The target surface this binder covers is a patchwork of strands and loops, rich in aromatic side chains and prolines, on a cupin domain-containing protein from Sphingomonadales. The minibinder has 92 residues. Every structure and binding effect here is computed rather than measured.

Target: MKRPYVFAPATLLMLTGCYPAAEGERPLVSAPAVPTPVASTRFERTTADAVEFQQLFPGVSAAFLYGGIGQGVPTFQLATIDAGVIFPAHSHSSGYHAVIVAGRFQHWEEGDAERGPIMTAGSHFYQPGGNLHYDSCVGPETCTVSVSFPERADVSFPQ

Starting design: SNEALIATIEEMIAAIENDTDFAIHNADLEDDDGVLEVSLLIEGDNVTLMEQFIEDPDDPDDLEERHVEPPTLPREEMLRELRRELREARRR

The predicted pose of the binder on its target:
């Protein structure tokens, strides 16, 4: 570990740079000002270079192609995970299907003895709602995962 | 500068005070040594603060496993911790 975290071990990290990296007053990935409709009646397509990702968590970004996180609606997203990142235990209120688009990805549930097989492009998994699980992008490439929440997208971490 | 850190903590405090159901806030704090990526998740009474420091990308150790560590606390407890951190930051 090369630098201390802000809260681990409850010592504030003092950055001496003069870069005001902090964003404004409102959440960047909260519900939008106008809710996305449950279903669109219009034909839609987006080329890869037009997909807009936004960071959700350190090393994790998403593009919400339909719906959105925290909006309480069916959601279809692309997620990217930086190489080497291991995302901590988390759960969702509802289940989701995932297809690996790129990279070398592992997904396992809390309590599993091993991280599971390395999944590459074309691999699929289903994660039930309520179960704690982990995600890892093994690298060296960035991982991209297509994620379909048939009911709603959200995230919770254990206390 | 210390000003960016103070602003980030102030924004996190405001977010916890104002957001009630679900919100995610992100910030990057840059200096000469690297970038601290910070994410604040608000979900009901639970607040999670995630951080990851990314050092010089020319360091081969940057390709090792990087664990994202989240302390999750009730709103009031996270507010107390952030207000304490804000006071410490302002003293510098």
């Amino acid at each position: 570990m090369k630098r201390p975290y802000v809260f681990a071990p409850a010592t504030l990290l003092m950055l001496t740079g003069c870069y005001p990296a902090a964003e404004g007053e409102r959440p960047l990935v909260s519900a939008p000002a106008v809710p996305t409709p449950v279903a669109s009646t219009r034909f839609e397509r987006t080329t890869a270079d037009a997909v807009e990702f936004q960071q959700l968590f350190p090393g994790v970004s998403a593009a919400f192609l339909y719906g959105g996180i925290g909006q309480g609606v069916p959601t279809f997203q692309l997620a990217t995970i930086d190489a080497g990142v291991i995302f901590p235990a988390h759960s969702h209120s509802s289940g989701y299907h995932a297809v690996i688009v790129a990279g070398r990805f592992q997904h396992w549930e809390e309590g599993d003895a091993e991280r599971g097989p390395i999944m590459t492009a074309g691999s699929h998994f289903y994660q039930p709602g309520g179960n704690l699980h982990y995600d890892s992008c093994v690298g060296p490439e960035t991982c991209t995962v297509s994620v379909s929440f048939p009911e709603r997208a959200d995230v919770s971490f254990p206390q | 500068s210390n000003e960016a850190l103070i602003a980030t903590i102030e924004e996190m405090i405001a977010a916890i005070e104002n957001d009630t159901d679900f919100a995610i806030h992100n910030a990057d704090l840059e200096d000469d040594d690297g970038v601290l990526e910070v994410s604040l998740l608000i979900e009901g009474d639970n607040v999670t603060l995630m951080e990851q420091f990314i050092e010089d990308p020319d360091d081969p150790d940057d390709l090792e496993e990087r664990h994202v560590e989240p302390p999750t606390l009730p709103r009031e407890e996270m507010l107390r911790e952030l207000r304490r951190e804000l006071r410490e930051a302002r003293r510098r």

Each variant changes the binder and is compared with the working design, initially the starting one.

## Positions 43 and 70

Strand residue Glu43, which hydrogen-bonds to the target's Ser156 near the like-charged Asp154, goes to Gln. Pro70, against the target's Pro88 and Phe157, goes to Tyr. Is this variant expected to keep, gain or lose binding? Likely to lose it.

Tyr70 keeps proline's partners, while Gln43 bonds to the target's Val155 backbone. The binder shifts and loses packing on Phe57 and Phe87, which may explain the decline.

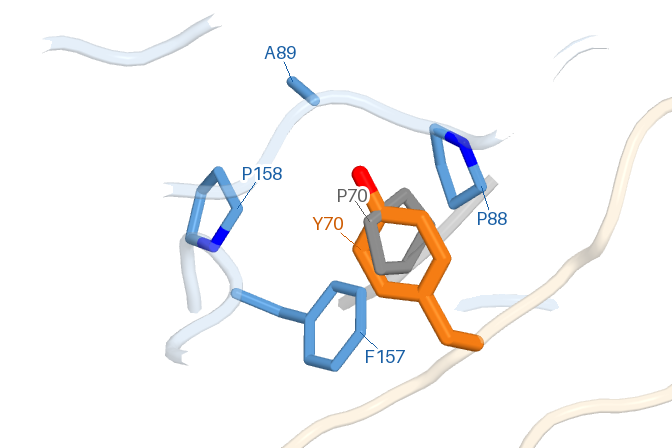
Pro70 to Tyr near Pro88 and Phe157, with the old side chain gray, the new one orange and target residues blue. Throughout, dashed lines are the polar contacts of just the one model drawn; the text goes by what most predictions agree on, which may be fewer bonds.

## Positions 20, 37 and 63

Two loop residues without steady contacts change, Thr20 to Gly and Leu63 to Asp. Glu37, which touches the target's Pro58 and bonds to its Gly59 backbone, goes to Gln. Is predicted binding better? No, about the same.

Gln37 keeps both interactions, which apparently need no charge.

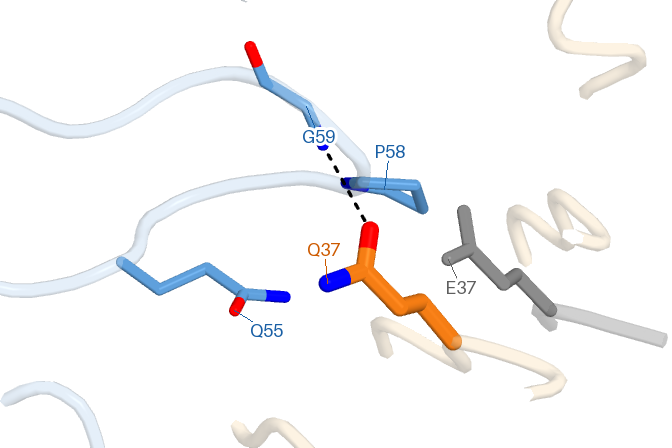
Glu37 to Gln near the target's Pro58 and Gly59.

## Positions 22, 39 and 85

Phe22 to Ala trims a ring lying on the target's Ile69, Gly70 and Val155. Ser39 to Gly alters a strand residue on Phe57 and Pro58 that bonds to the Leu56 backbone. Glu85 to Leu alters a helix residue grazing Val6. Predicted gain, loss, or wash? A large loss.

No reliable binding arrangement emerges. Lost ring packing and a more flexible strand are both plausible causes.

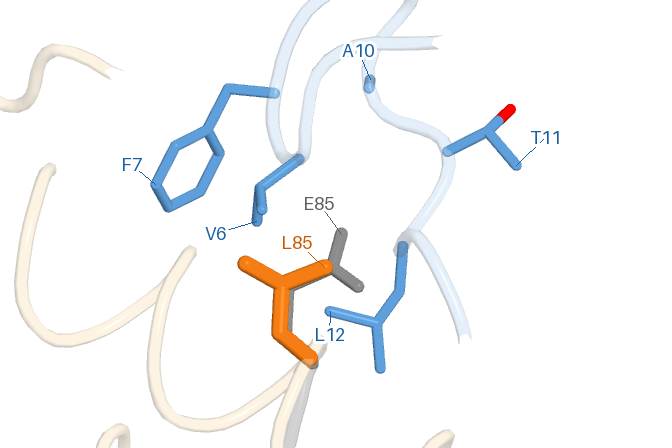
Glu85 to Leu, overlaid on the earlier pose, near the target's Val6 and Phe7.

## Positions 51 and 64

Glu51, which packs on the target's Tyr5 and Val6 and bonds to the backbone there, goes to Phe. Glu64, brushing Gly84, goes to Asp. Is the modelled effect enhancing, neutral, or detrimental? Neutral.

Phe51 meets the target's Phe7, perhaps trading hydrogen bonds for aromatic packing. Asp64 has no steady partner.

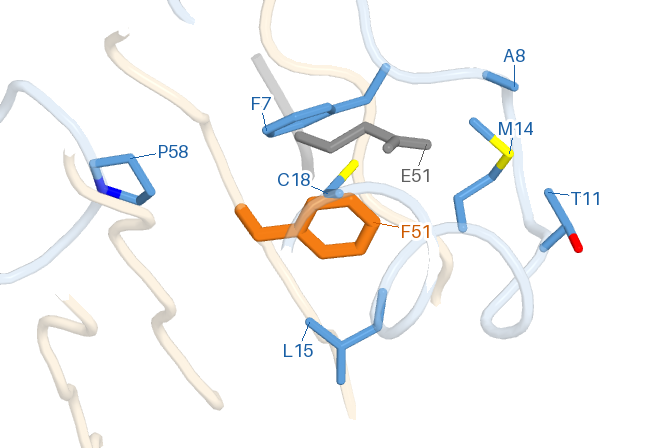
Glu51 to Phe near the target's Phe7 and Leu15.

## Positions 2 and 11

Asn2 to Val and Glu11 to His alter first-helix residues with no lasting target contact. The computed verdict? Neutral.

His11 reaches the target's Leu28, while binder Asp33 loses its salt bridge to Arg3, possibly an even exchange.

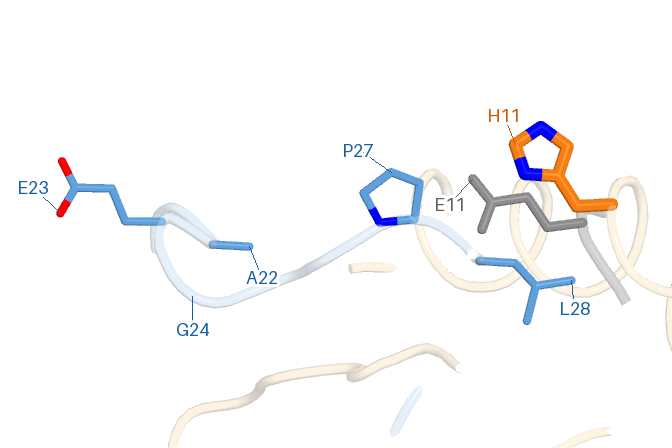
Glu11 to His near the target's Pro27 and Leu28.

## Positions 23, 65 and 82

Ala23 to Lys and Leu82 to Ile alter residues skimming the target's Ser30 and Phe7, respectively. Glu65 to Asp shortens a loop residue that packs on Ile86 and pairs with Arg115. Should we expect binding to hold, rise or fall? It likely falls sharply.

The model cannot place this binder confidently. Aspartate may be too short for the salt bridge, though either companion could be responsible.

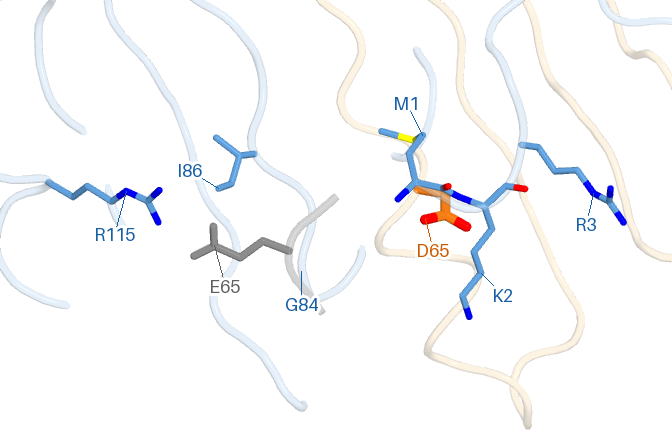
Glu65 to Asp, overlaid on the earlier pose, near the target's Ile86 and Arg115.

## Positions 5 and 43

Helix residue Leu5, grazing the target's Met14, goes to Phe, and Glu43, the partner of its Ser156, goes to Pro. Is modelled binding better, or not? It's worse.

The placement is uncertain. Proline lacks a backbone NH and may disturb the strand, although Phe5 is not tested alone.

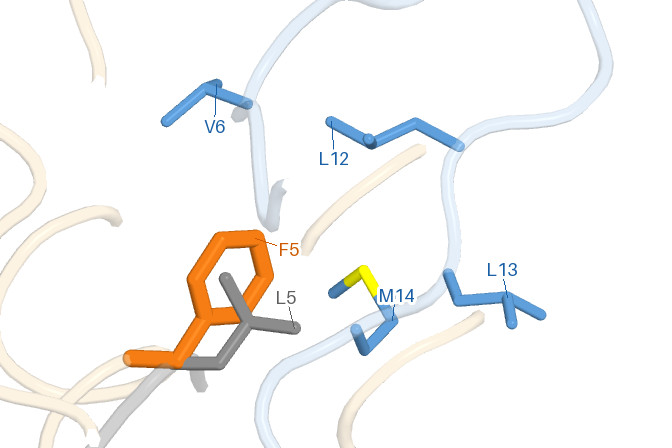
Leu5 to Phe near the target's Leu13 and Met14.

## Positions 11, 55 and 68

Glu11, without a steady partner, goes to Lys, and Glu55, brushing the target's Lys2, goes to Asp. Loop residue Val68, backbone-paired with Ile86 and resting on Pro88, goes to Ile. A computed gain, loss, or wash? A wash.

Ile68 also reaches the target's Pro58, but its steady backbone bonding is gone, perhaps cancelling any benefit.

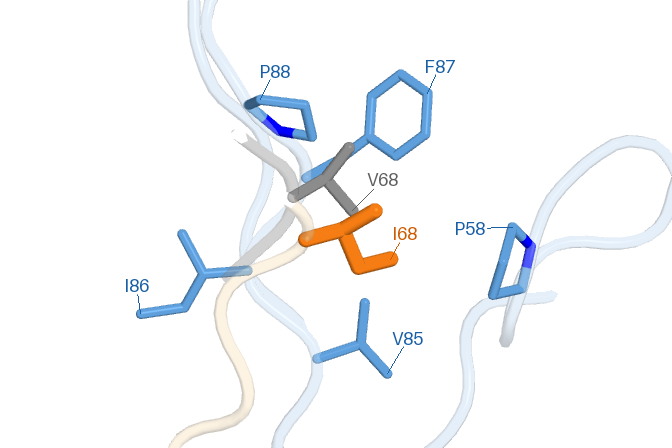
Val68 to Ile near the target's Pro58, Ile86 and Pro88.

## Positions 29 and 36

Leu29 to Met and Leu36 to Phe alter strand residues that only graze the target's Ala21 and Val6, respectively. How would you classify the predicted effect? Detrimental.

Met29 finds the target's Tyr19 and Phe36 its Pro20, but the binder shifts, losing the bond to Gly59 and the salt bridge to Arg3. The new packing seemingly comes at the expense of the overall fit.

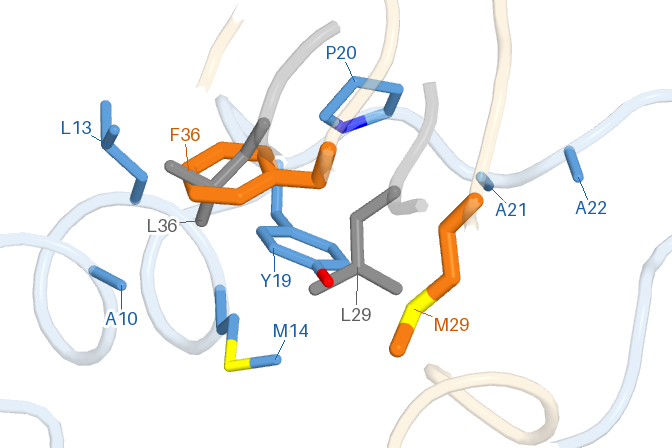
Leu36 to Phe and Leu29 to Met near the target's Tyr19 and Pro20.

## Positions 37 and 52

Glu37 to Gln returns, beside the target's Pro58 and Gly59, with Gln52 to Met, on the neighboring strand and also touching Pro58. Verdict from the prediction? Strongly beneficial, and this becomes the working design.

Met52 spans the target's Pro58 and Val85, and binder Val68 gains Phe87. Gln37 keeps its contacts and appeared earlier in a neutral variant, so methionine's flexible, nonpolar chain is the likelier contributor. The links to Arg3 and Ser156 disappear, suggesting they are dispensable.

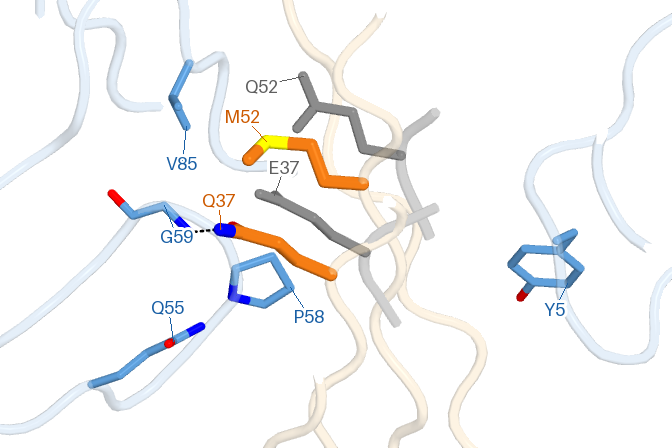
Glu37 to Gln and Gln52 to Met near the target's Pro58, Gly59 and Val85.

## Positions 25 and 50

His25, bonded to the target's Ser30 backbone, goes to Lys. Met50, nestled among Phe57, Pro58, Phe87 and Phe157, goes to Phe. Is binding expected to be kept, gained or lost? Likely lost, by a wide margin.

Lys25 has no steady partner, Phe50 misses the target's Phe87, and binder Val68 loses its backbone pairing with Ile86. A rigid ring may fit this hollow less well than methionine.

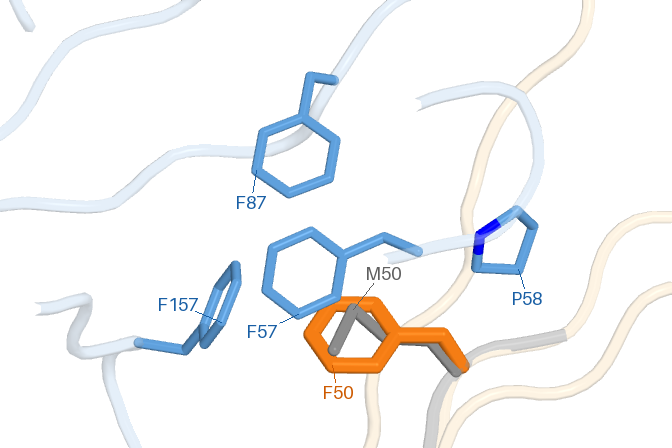
Met50 to Phe, with the old binder overlaid on the new pose, among the target's Phe57, Pro58, Phe87 and Phe157.

## Positions 20, 70 and 71

Thr20 to Gly, still out of steady contact, joins Pro70 to Tyr, over the target's Pro88 and Phe157, and Pro71 to Ile, against its Phe7. Is predicted binding better? Better, yes, and all three changes enter the working design.

Tyr70 adds packing and a backbone hydrogen bond with the target's Pro158, Ile71 meets Tyr5, and binder Glu11 and His25 settle on Leu28. Tyr70 also appeared in a weaker variant, so any benefit probably depends on its surroundings.

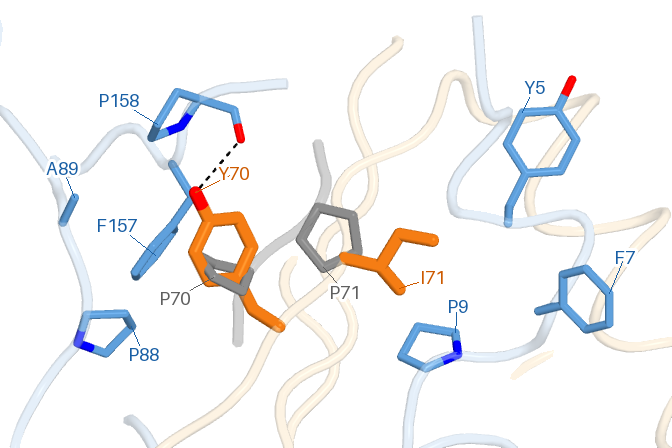
Pro70 to Tyr and Pro71 to Ile near the target's Tyr5, Pro88, Phe157 and Pro158.

## Positions 22 and 52

Phe22, now on the target's Val34, Ile69 and Gly70, goes to Ser. Met52, on Pro58 and Val85, goes to Ile. Gain, loss, or wash in the model? A heavy loss.

Ile52 keeps its partners, whereas Ser22 holds none. Together with the Ala22 variant, this suggests the patch needs a large nonpolar side chain.

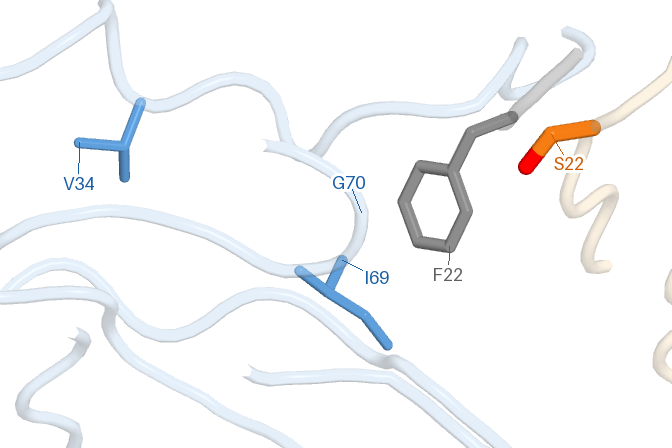
Phe22 to Ser near the target's Val34, Ile69 and Gly70.

## Positions 28, 31 and 49

Asp28 to Asn and Leu49 to Glu alter strand residues at the interface's fringe. Asp31 to Asn alters one resting on the target's Tyr19 and Pro20. Enhancing, neutral, or detrimental to predicted affinity? Neutral.

Asn31 keeps Tyr19 and the others remain marginal, so charge seems to matter little here.

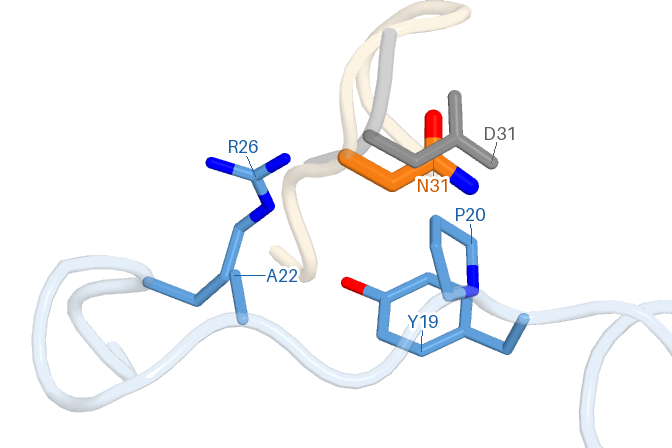
Asp31 to Asn near the target's Tyr19 and Pro20.

## Positions 39, 51 and 72

Ser39, on the target's Pro58, goes to Met, and Glu51, now on Leu15, goes to Leu. Thr72, bonded to the Phe157 backbone and touching Gln159, goes to Leu. The modelled verdict? Strongly detrimental.

Met39 adds the target's Phe57, but binder Ile24 loses it, hinting at crowding. Leu51 moves to Phe7, and Leu72, lacking a hydroxyl, loses the hydrogen bond. The blame cannot be apportioned.

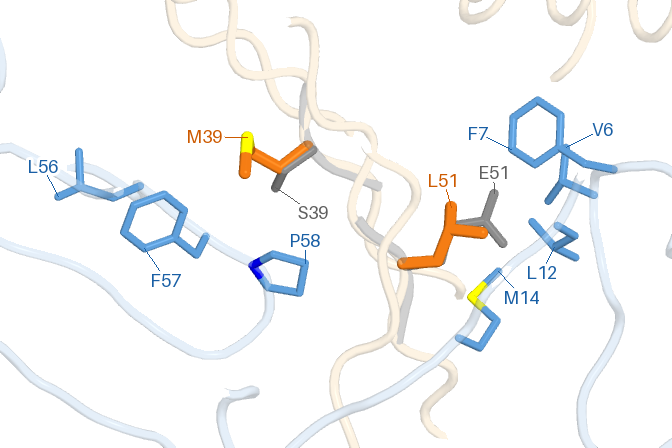
Glu51 to Leu and Ser39 to Met near the target's Phe7, Phe57 and Pro58.

## Positions 27, 51 and 66

Ala27, on the target's Leu28, goes to Phe, and Glu51, on Leu15, to Tyr. Arg66, backbone-paired with Gly84 and Ile86, goes to Ile. Would you expect binding to stay, grow or shrink? It likely stays about level.

Phe27 and Tyr51 switch to the target's Val29 and Thr11. Ile66 keeps the pairing, which needs no particular side chain.

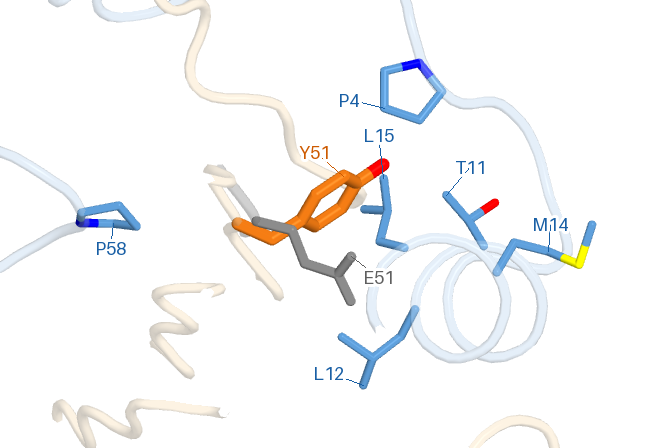
Glu51 to Tyr near the target's Thr11 and Leu15.

## Positions 11, 31 and 85

Glu11, bonded to the target's Leu28 backbone, goes to Lys. Asp31, on Tyr19 and Pro20, goes to Asn, and Glu85, skimming Ala8 and Leu12, to Arg. Is computed binding better? No, essentially unchanged.

Lys11 loses the bond, Asn31 keeps its packing, and Arg85 touches the target's Leu15 and bonds to its Thr11 backbone, perhaps compensating.

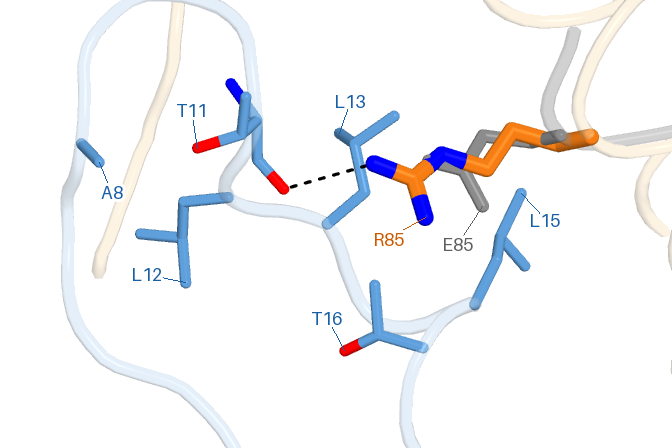
Glu85 to Arg near the target's Thr11 and Leu15.

## What this target wants

The best design carries Thr20 to Gly, Glu37 to Gln, Gln52 to Met, Pro70 to Tyr and Pro71 to Ile. It is predicted to bind far better than the start, with a confidently modelled interface.

Its sequence: SNEALIATIEEMIAAIENDGDFAIHNADLEDDDGVLQVSLLIEGDNVTLMEMFIEDPDDPDDLEERHVEYITLPREEMLRELRRELREARRR

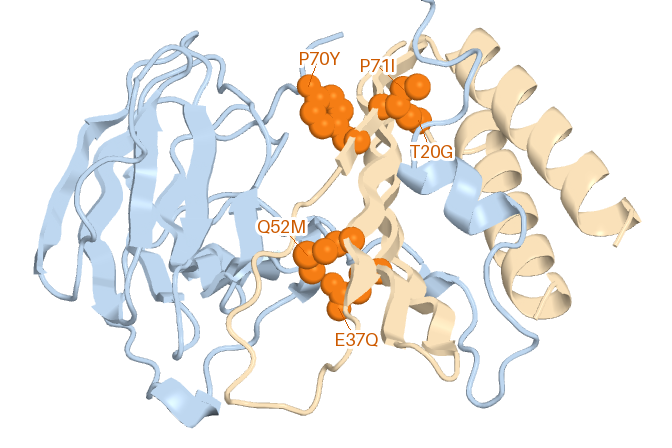
The final complex, with the target pale blue, the binder pale orange and changed side chains as orange spheres.

Because changes come in groups, individual roles are inferred. The predictions favor nonpolar coverage: Phe22 on the target's Val34, Ile69 and Gly70, flexible Met50 on Phe57, Pro58 and Phe157, and Met52 across Pro58 and Val85. Tyr70 with Ile71 beside it suits the target's Pro88 and Pro158 region.

They also favor keeping the binder's small Ser39, Thr72's hydroxyl, Glu65's reach to the target's Arg115, and backbone pairing through positions 24, 26, 66 and 68. Binder positions 11, 31 and 51 look tolerant. The modelled results argue against shrinking position 22, stiffening position 50, putting proline at 43, or adding bulk at 29 and 36 merely to make more contact.